The target was a sigma-70 family RNA polymerase sigma factor, with the sequence: MNTGKAVRANLKVVPSHSSLWGRLLEGDRHAFAEIYETHIDHLYHYGMHFCRDQERVKDCIQDLFQDLWLSREHLTTRIQHIRYYLISSLRRRLLRSLQKDRRSLHRDSWEAFEFEFTTPQENKLILEETAAEQKKLLQQALAQLTRRQREAIYLRFYQNLSYNEVAGIMSMQVDSVYNTISKAIGILKKNLPFPLLLLFLGR

The starting design was a 76-residue minibinder: MSEEEKKKDFEAKAERLRELFRSGGGSEEEREEIISLWLDLIRSAPPEQYKENEEIVDELTNEFLEYLLDVVAQEQ

A model of the two together, with the target as the first chain:
């Protein structure tokens, strides 16, 4: 009697609780839309911190999702974190896009590129009467960090990626990520009033 | 220091940090000590092949961030 065995075989054939990524790879348009809606804001915020060119960021994100859908049959079935895959892909696309423009653009637009860190806490500070001084102190302290340090903090704390995932995105060893982040926080600790440091790290 | 001694030292510091998270929230100096201990733990994490060690460092970081969230909430 195959009823019990058919149920086991049907569990492998009939979708039940397959991951969102797995459903995308199978061509589920609702899964694709959900991935887009869940991640578009985080990707945009990361992209705008990565470069200050709104049109470039939007174009790279659009290309990312278009390629994700068109190439889905060739993508790995085993990922642990969709956010990690998407940010890693966007970072590569932004770097490639910036390198093309470096070959064809004037120096000033390319040479001014830096990872610019603007946090939700900075936005909250803009709304308060004393916030202008606190915002200035935060901006000055963040300017003491290297680009690598600012990006590592952003990915670990504001994108909530693991240290190993940050290492993969930034093409670093995990030990180097630990060191980069601890040095960055040490610098912030030296250059911020303690209450502002707590507010920055707490969100 | 041997690999075993480094592991025991890391684990002792991690346990102490977790105790401070539970009892912390005192003076600003106590909170600064917690941040400094967390930084020391992250910087000195043993580079090992085992995924468990990487998970422990991530767990300590997430616990630290939850501690900070509680501190910020208490200040309000």

The site was largely helical. It offered the aromatic rings of Phe157, Tyr163, Tyr178 and Phe194 and the aliphatic side chains of Ile185 and Leu201, interspersed with the polar Arg156, Ser182 and Lys189. The binder met it mainly with two helices. From helix 2, Ile35, Trp38 and Leu39 covered target Phe194, Phe157 and Ile185. From helix 3, Asp58 formed a salt bridge with target Arg156, while Thr61 and Asn62 hydrogen-bonded to target Tyr163 and Arg156, respectively.

All structures and outcomes described here were computed, not measured. Each round made replacements in the parent, the best design up to that point.

## Round 1: Ile42Leu/Val71Tyr

Predicted binding after Ile42Leu/Val71Tyr was worse than that of the parent. Binder Ile42 had only grazed target Tyr163 and Tyr178, and Val71 had lain at the edge of target Leu198. The variant could not be placed reliably, so the contacts did not show which replacement was responsible.

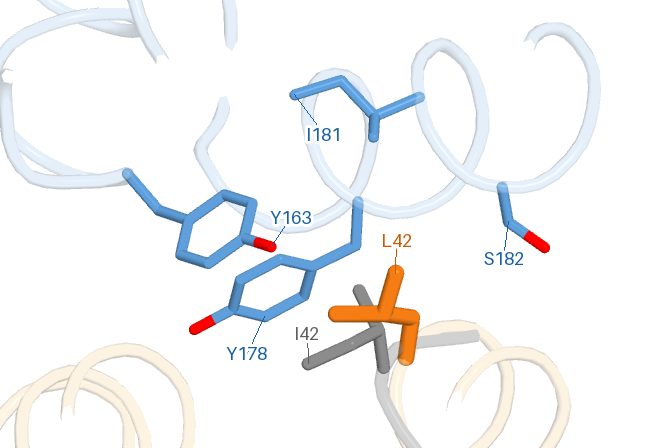
Ile42Leu is shown beside target Tyr163, Tyr178 and Ser182, with the old side chain gray, the new one orange and target residues blue. Each close-up shows one of several predicted models, with close polar atoms joined by dashes; only those that persist from model to model count as bonds in the text.

## Round 2: Glu28Val/Arg43Gln

Following Glu28Val/Arg43Gln, the modelled complex was less stable. Binder Glu28 had rested against target Phe194, and Arg43 had hydrogen-bonded to target Ser182. No dependable structure emerged. The shorter glutamine may have fallen short of the serine, and valine is a poor helix former, but the two effects were not separated.

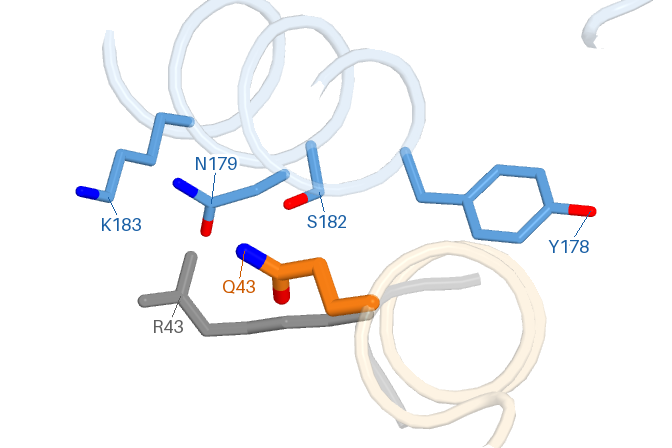
Arg43Gln is overlaid on the parent's pose, near target Tyr178, Asn179 and Ser182.

## Round 3: Val72Lys/Glu75Met

The Val72Lys/Glu75Met variant showed far better predicted binding and became the parent. Binder Val72 had merely brushed target Leu198 and Leu199, and Glu75 had lacked a steady partner. Lys72 now lay against target Leu198 and hydrogen-bonded to the backbone of Arg203, while Met75 packed against target Leu125 and Phe194. Nearby, binder Leu65 gained target Leu201 and Arg203, and binder Leu68 exchanged target Leu201 for Phe194.

Lysine can lay its methylene groups along a nonpolar surface and still donate a hydrogen bond at its tip, and methionine suits an aromatic neighbour better than a carboxylate does. Together they appeared to extend the interface to the end of helix 3.

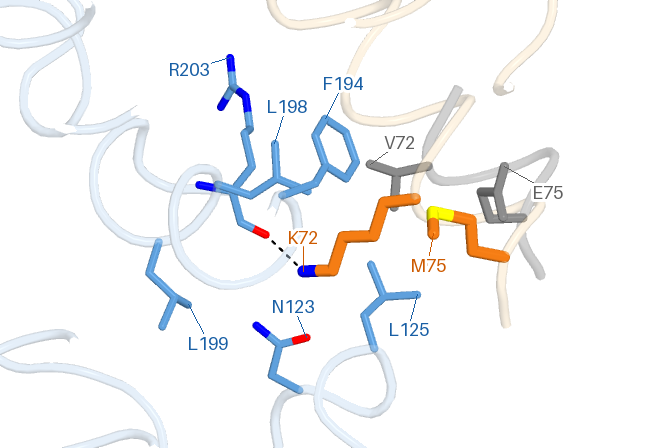
Val72Lys/Glu75Met is shown with target Leu125, Phe194, Leu198 and Arg203.

## Round 4: Ile42Gly/Leu65Gln

Introduced into the parent, Ile42Gly/Leu65Gln produced a large loss in predicted binding. Binder Ile42 had contacted target Ser182, and Leu65 had sat among target Phe157, Leu201 and Arg203. The variant's placement was uncertain. Glycine removes a side chain and loosens a helix, while glutamine brings an amide to a largely nonpolar patch, so either could have contributed.

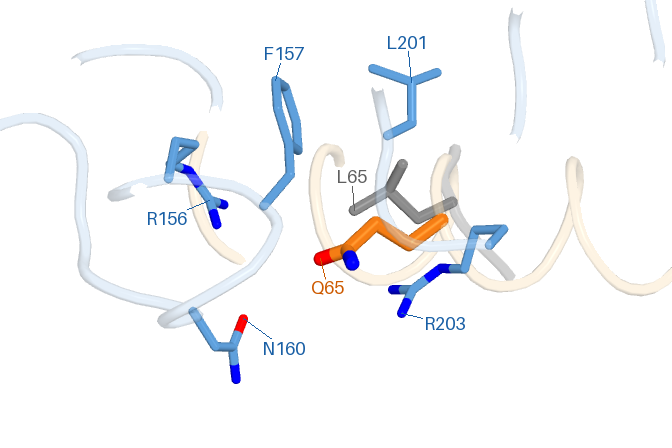
Leu65Gln is overlaid on the parent's pose, near target Phe157, Leu201 and Arg203.

## Round 5: Arg31Gln

Computed binding after Arg31Gln was far worse than the parent's. Binder Arg31 had lain against target Phe194, whereas Gln31 only skimmed Leu198. Binder Arg43 also lost its bond to target Ser182, and Leu65 parted from target Leu201 and Arg203. Arginine's long chain and flat, charged head suit an aromatic ring, and glutamine probably lacked the reach to replace them.

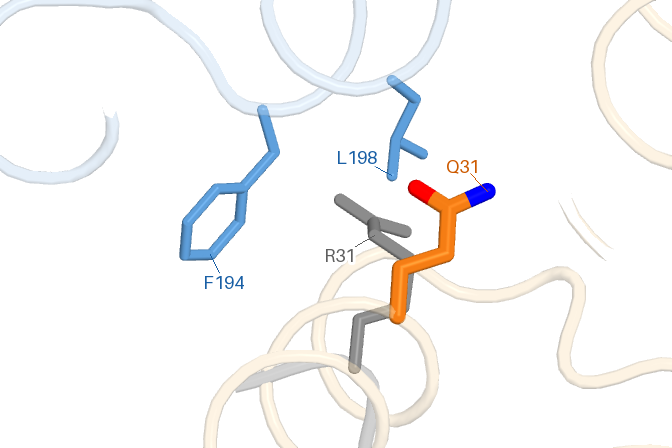
Arg31Gln is shown with target Phe194 and Leu198.

## Round 6: Leu39Lys/Lys72Val

Following Leu39Lys/Lys72Val, the complex was predicted to be much less stable. Without a trustworthy model, two causes seemed plausible. Lysine put a charge where binder Leu39 had covered target Ser182 and Ile185, and the return to valine at position 72 removed the amino group that had reached the backbone of target Arg203.

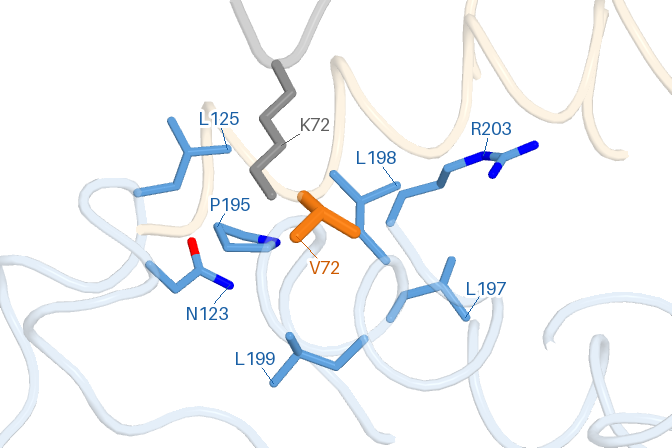
Lys72Val is overlaid on the parent's pose, near target Leu198, Leu199 and Arg203.

## Round 7: Leu68Met

The Leu68Met variant showed far poorer predicted binding. Binder Leu68 had bridged target Phe194 and Leu198, but methionine spanned Leu198 and Leu201. Binder Val71 also left target Phe194, and Leu65 left target Arg203. New contacts, including binder Leu69 with target Gly202, did not compensate. Leucine's branched shape seemed to matter as well as its hydrophobicity.

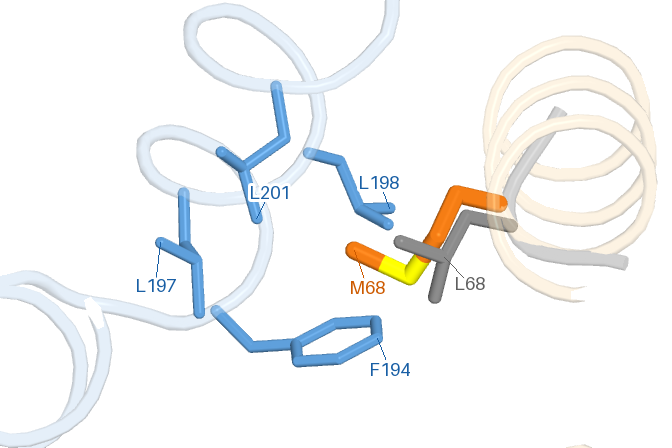
Leu68Met is shown with target Phe194, Leu198 and Leu201.

## Round 8: Arg31Tyr

Placed in the parent, Arg31Tyr produced a large loss in computed binding. Tyrosine retained the contact with target Phe194 and added both packing and a backbone hydrogen bond at target Leu198. However, binder Val57 lost target Tyr178, and Leu65 lost target Leu201 and Arg203. Accommodating the rigid ring may have shifted helix 3, so that a local gain cost packing elsewhere.

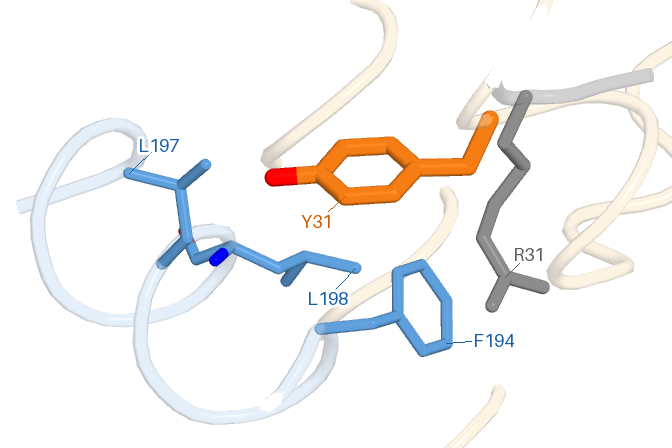
Arg31Tyr is shown with target Phe194, Leu197 and Leu198.

## Round 9: Asn62Ser/Leu65Tyr

Binding after Asn62Ser/Leu65Tyr was predicted to be worse than the parent's. Binder Ser62 preserved the hydrogen bond to target Arg156. Tyr65 stayed on target Phe157, touched Gly202 and bonded to the backbone of Leu201, but gave up Arg203. The hydrogen bonds from binder Arg43 and Lys72 also disappeared. The larger ring may have displaced its surroundings, although the serine could have shared the cost.

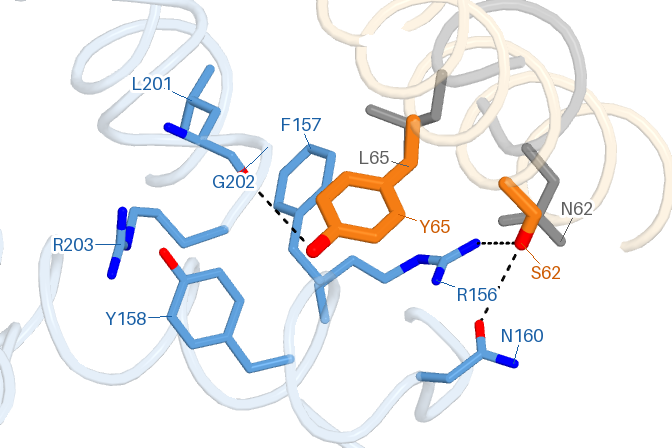
Asn62Ser/Leu65Tyr is shown with target Arg156, Phe157, Leu201 and Gly202.

## Round 10: Leu65Tyr/Leu68Pro

Following Leu65Tyr/Leu68Pro, the modelled complex was far less stable. Between them, the two binder leucines had covered target Phe157, Phe194, Leu198, Leu201 and Arg203, and no reliable arrangement was found without them. Proline lacks a backbone amide hydrogen and may have distorted helix 3, adding to any crowding by tyrosine.

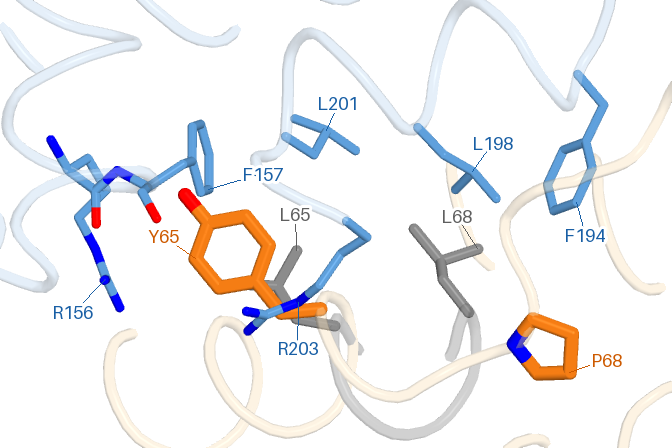
Leu65Tyr/Leu68Pro is overlaid on the parent's pose, near target Phe157, Phe194, Leu198 and Leu201.

## Round 11: Leu39Gln

The Leu39Gln variant showed poorer computed binding. Glutamine traded leucine's packing against target Ser182 and Ile185 for a hydrogen bond to the Ser182 backbone. Binder Leu65 and Lys72 also lost their contacts with target Arg203. An amide must shed water to form such a bond, which probably left too little gain to repay the lost nonpolar contact.

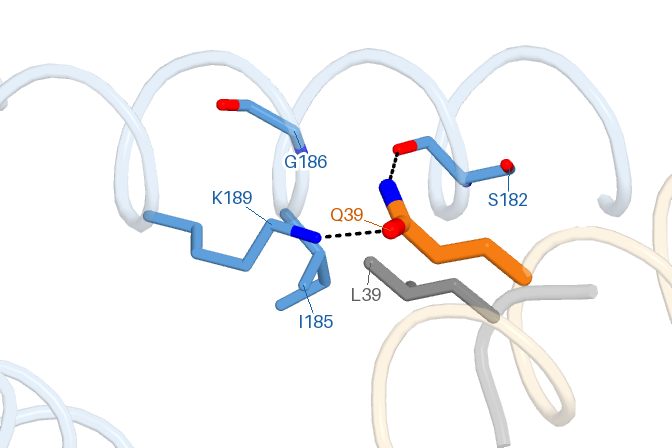
Leu39Gln is shown with target Ser182, Ile185 and Lys189.

## Round 12: Glu54Lys

Introduced into the parent, Glu54Lys produced a large predicted loss in binding. Both side chains made only glancing contact with target Asn164, Val174 and Tyr178, so the local contacts did not explain the result. Farther away, binder Ser36 gained a bond to target Lys189, while Leu65 lost target Arg203 and Met75 lost target Phe194.

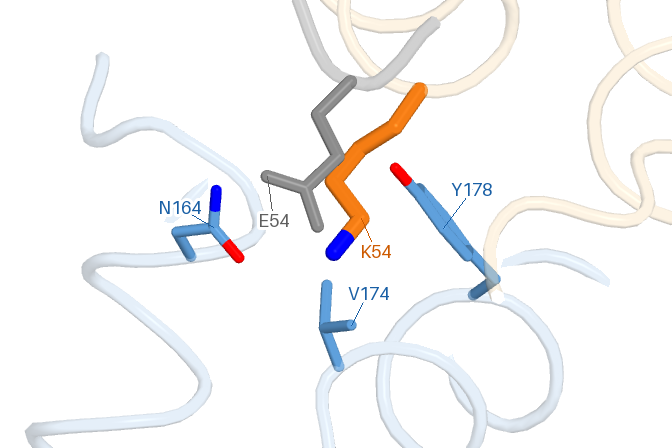
Glu54Lys is shown with target Asn164, Val174 and Tyr178.

## Round 13: Gln49Asn

Predicted binding after Gln49Asn was much worse than that of the parent. Neither residue in this binder loop touched the target consistently. Binder Leu65 and Lys72 lost their hold on target Arg203, but the contacts gave no clear reason why so small and distant a change should have had that effect.

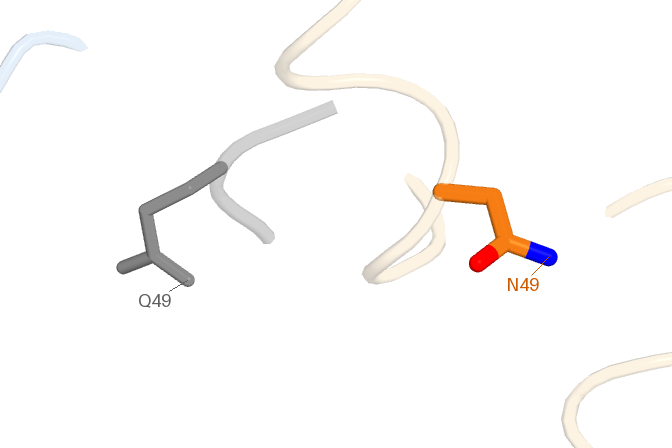
Gln49Asn is shown with the parent overlaid on the variant's pose and no target residue near enough to draw.

## Round 14: Leu65Phe/Met75Ser

Following Leu65Phe/Met75Ser, the computed complex was far less stable, and its geometry was uncertain. Phenylalanine may have fitted poorly among target Phe157, Leu201 and Arg203, while serine was probably too short and polar to replace methionine against target Leu125 and Phe194. Neither replacement was tested alone.

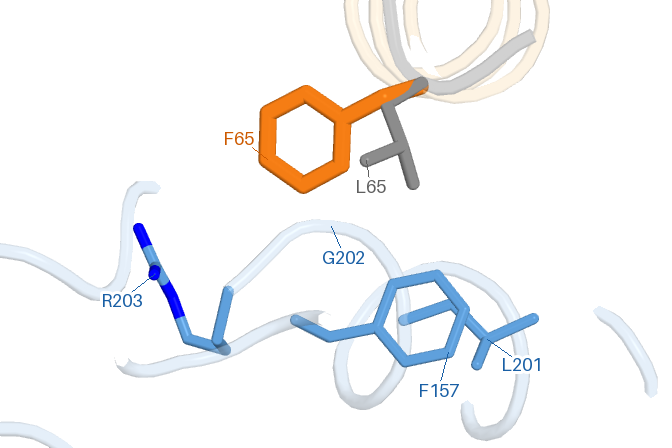
Leu65Phe is shown with target Phe157, Leu201 and Arg203.

## Round 15: Trp38Met

The Trp38Met variant showed poorer predicted binding. The binder's indole had spanned target Phe157 and Ile185, whereas methionine found no lasting contact. Binder Phe64 picked up target Phe157, but Arg43 lost its hydrogen bond and Leu65 some of its packing. A broad ring apparently filled a space that a slender chain could not.

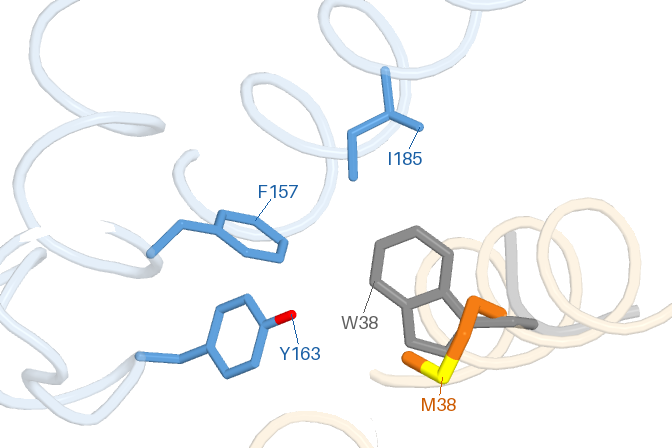
Trp38Met is shown with target Phe157, Tyr163 and Ile185.

## Round 16: Ile42Leu

Introduced on its own, Ile42Leu produced a gain in predicted binding and was carried forward. Binder Ile42 had packed against target Ser182; leucine kept that contact and also reached target Tyr163 and Tyr178, with no changes elsewhere. Moving the branch point one carbon outward probably brought the methyl groups up to the rings. The loss in round 1 may therefore have reflected Val71Tyr or the different parent.

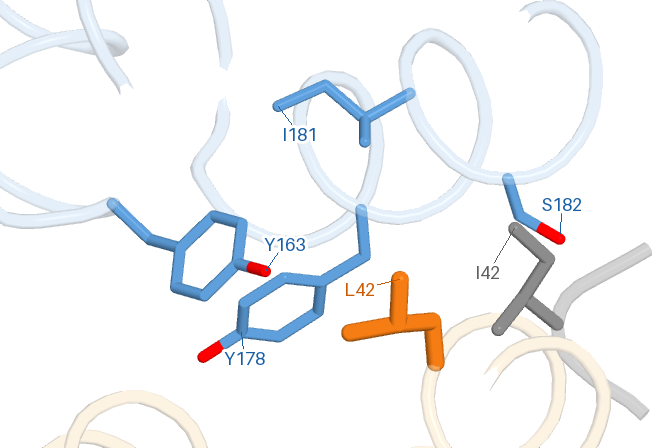
Ile42Leu is shown with target Tyr163, Tyr178, Ile181 and Ser182.

## Round 17: Lys72Leu

Modelled binding after Lys72Leu was far worse than that of the new parent. Leucine packed against target Leu198 and Leu199 but could not hydrogen-bond to the backbone of target Arg203, and binder Leu65 and Leu69 lost that residue too. This single replacement suggested that lysine's polar tip helped hold the end of the target chain against helix 3.

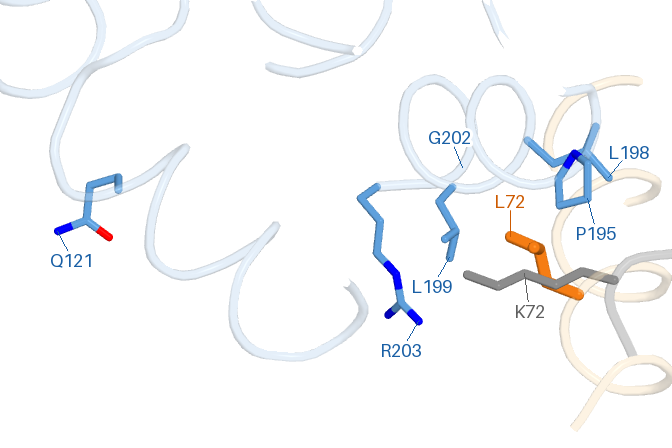
Lys72Leu is shown with target Leu198, Leu199 and Arg203.

## Round 18: Arg31Tyr

Following Arg31Tyr, now in the parent carrying Leu42, the complex was again predicted to be far less stable. Tyrosine lay against target Phe194 and Leu198, but binder Leu68 lost Phe194, Leu65 lost target Arg203, and the Leu39 backbone lost its bond to target Ser182. As in round 8, extra local contact seemed to come at the expense of the wider fit.

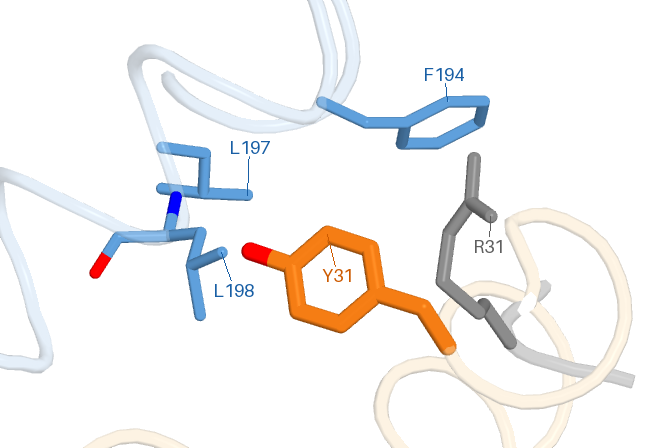
Arg31Tyr is shown beside target Phe194, Leu197 and Leu198.

## The resulting design

The best design carried Ile42Leu/Val72Lys/Glu75Met and was predicted to bind far better than the starting design, with a confidently modelled interface. Its sequence was: MSEEEKKKDFEAKAERLRELFRSGGGSEEEREEIISLWLDLLRSAPPEQYKENEEIVDELTNEFLEYLLDVKAQMQ

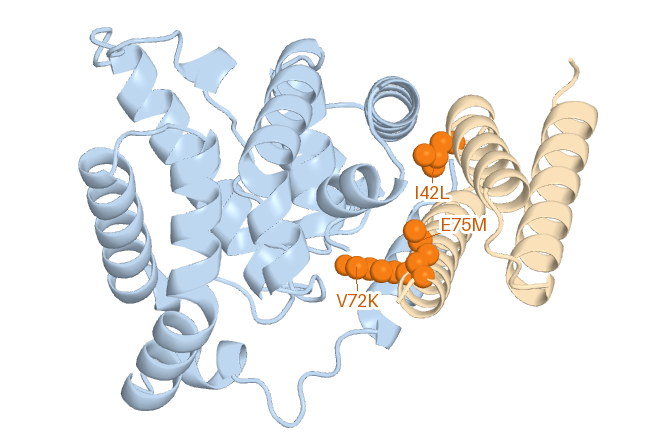
The whole complex is shown with the target pale blue, the binder pale orange and the side chains of Ile42Leu/Val72Lys/Glu75Met as orange spheres.

The predictions favored a closely fitted nonpolar face across two binder helices. On helix 2, this meant a broad aromatic at position 38 for target Phe157 and Ile185, leucine at 39 for target Ser182 and Ile185, and leucine at 42 for target Tyr163 and Tyr178. On helix 3, it meant leucines at 65 and 68 against target Phe157, Phe194, Leu198 and Leu201. Binder Arg31, Ile35, Val71 and Met75 completed the packing around target Phe194, although the contribution of Met75 was never isolated.

Polar contacts bordered this face. Binder Asp58, Thr61 and Asn62 engaged target Arg156 and Tyr163, Glu32 paired with target Lys189, and Arg43 bonded to target Ser182, though none was tested alone. The evidence was firmer at position 72, which favored a long chain with a hydrogen-bond donor for the backbone of target Arg203.

The predictions disfavored a polar residue at 39, a slimmer one at 38, methionine at 68, leucine at 72, and glutamine or tyrosine at 31. Every pair that replaced Leu65 also fared worse, as did the peripheral Gln49Asn and Glu54Lys. New contacts were generally favored only when they left the wider fit intact, especially the packing of binder Leu65 against target Arg203.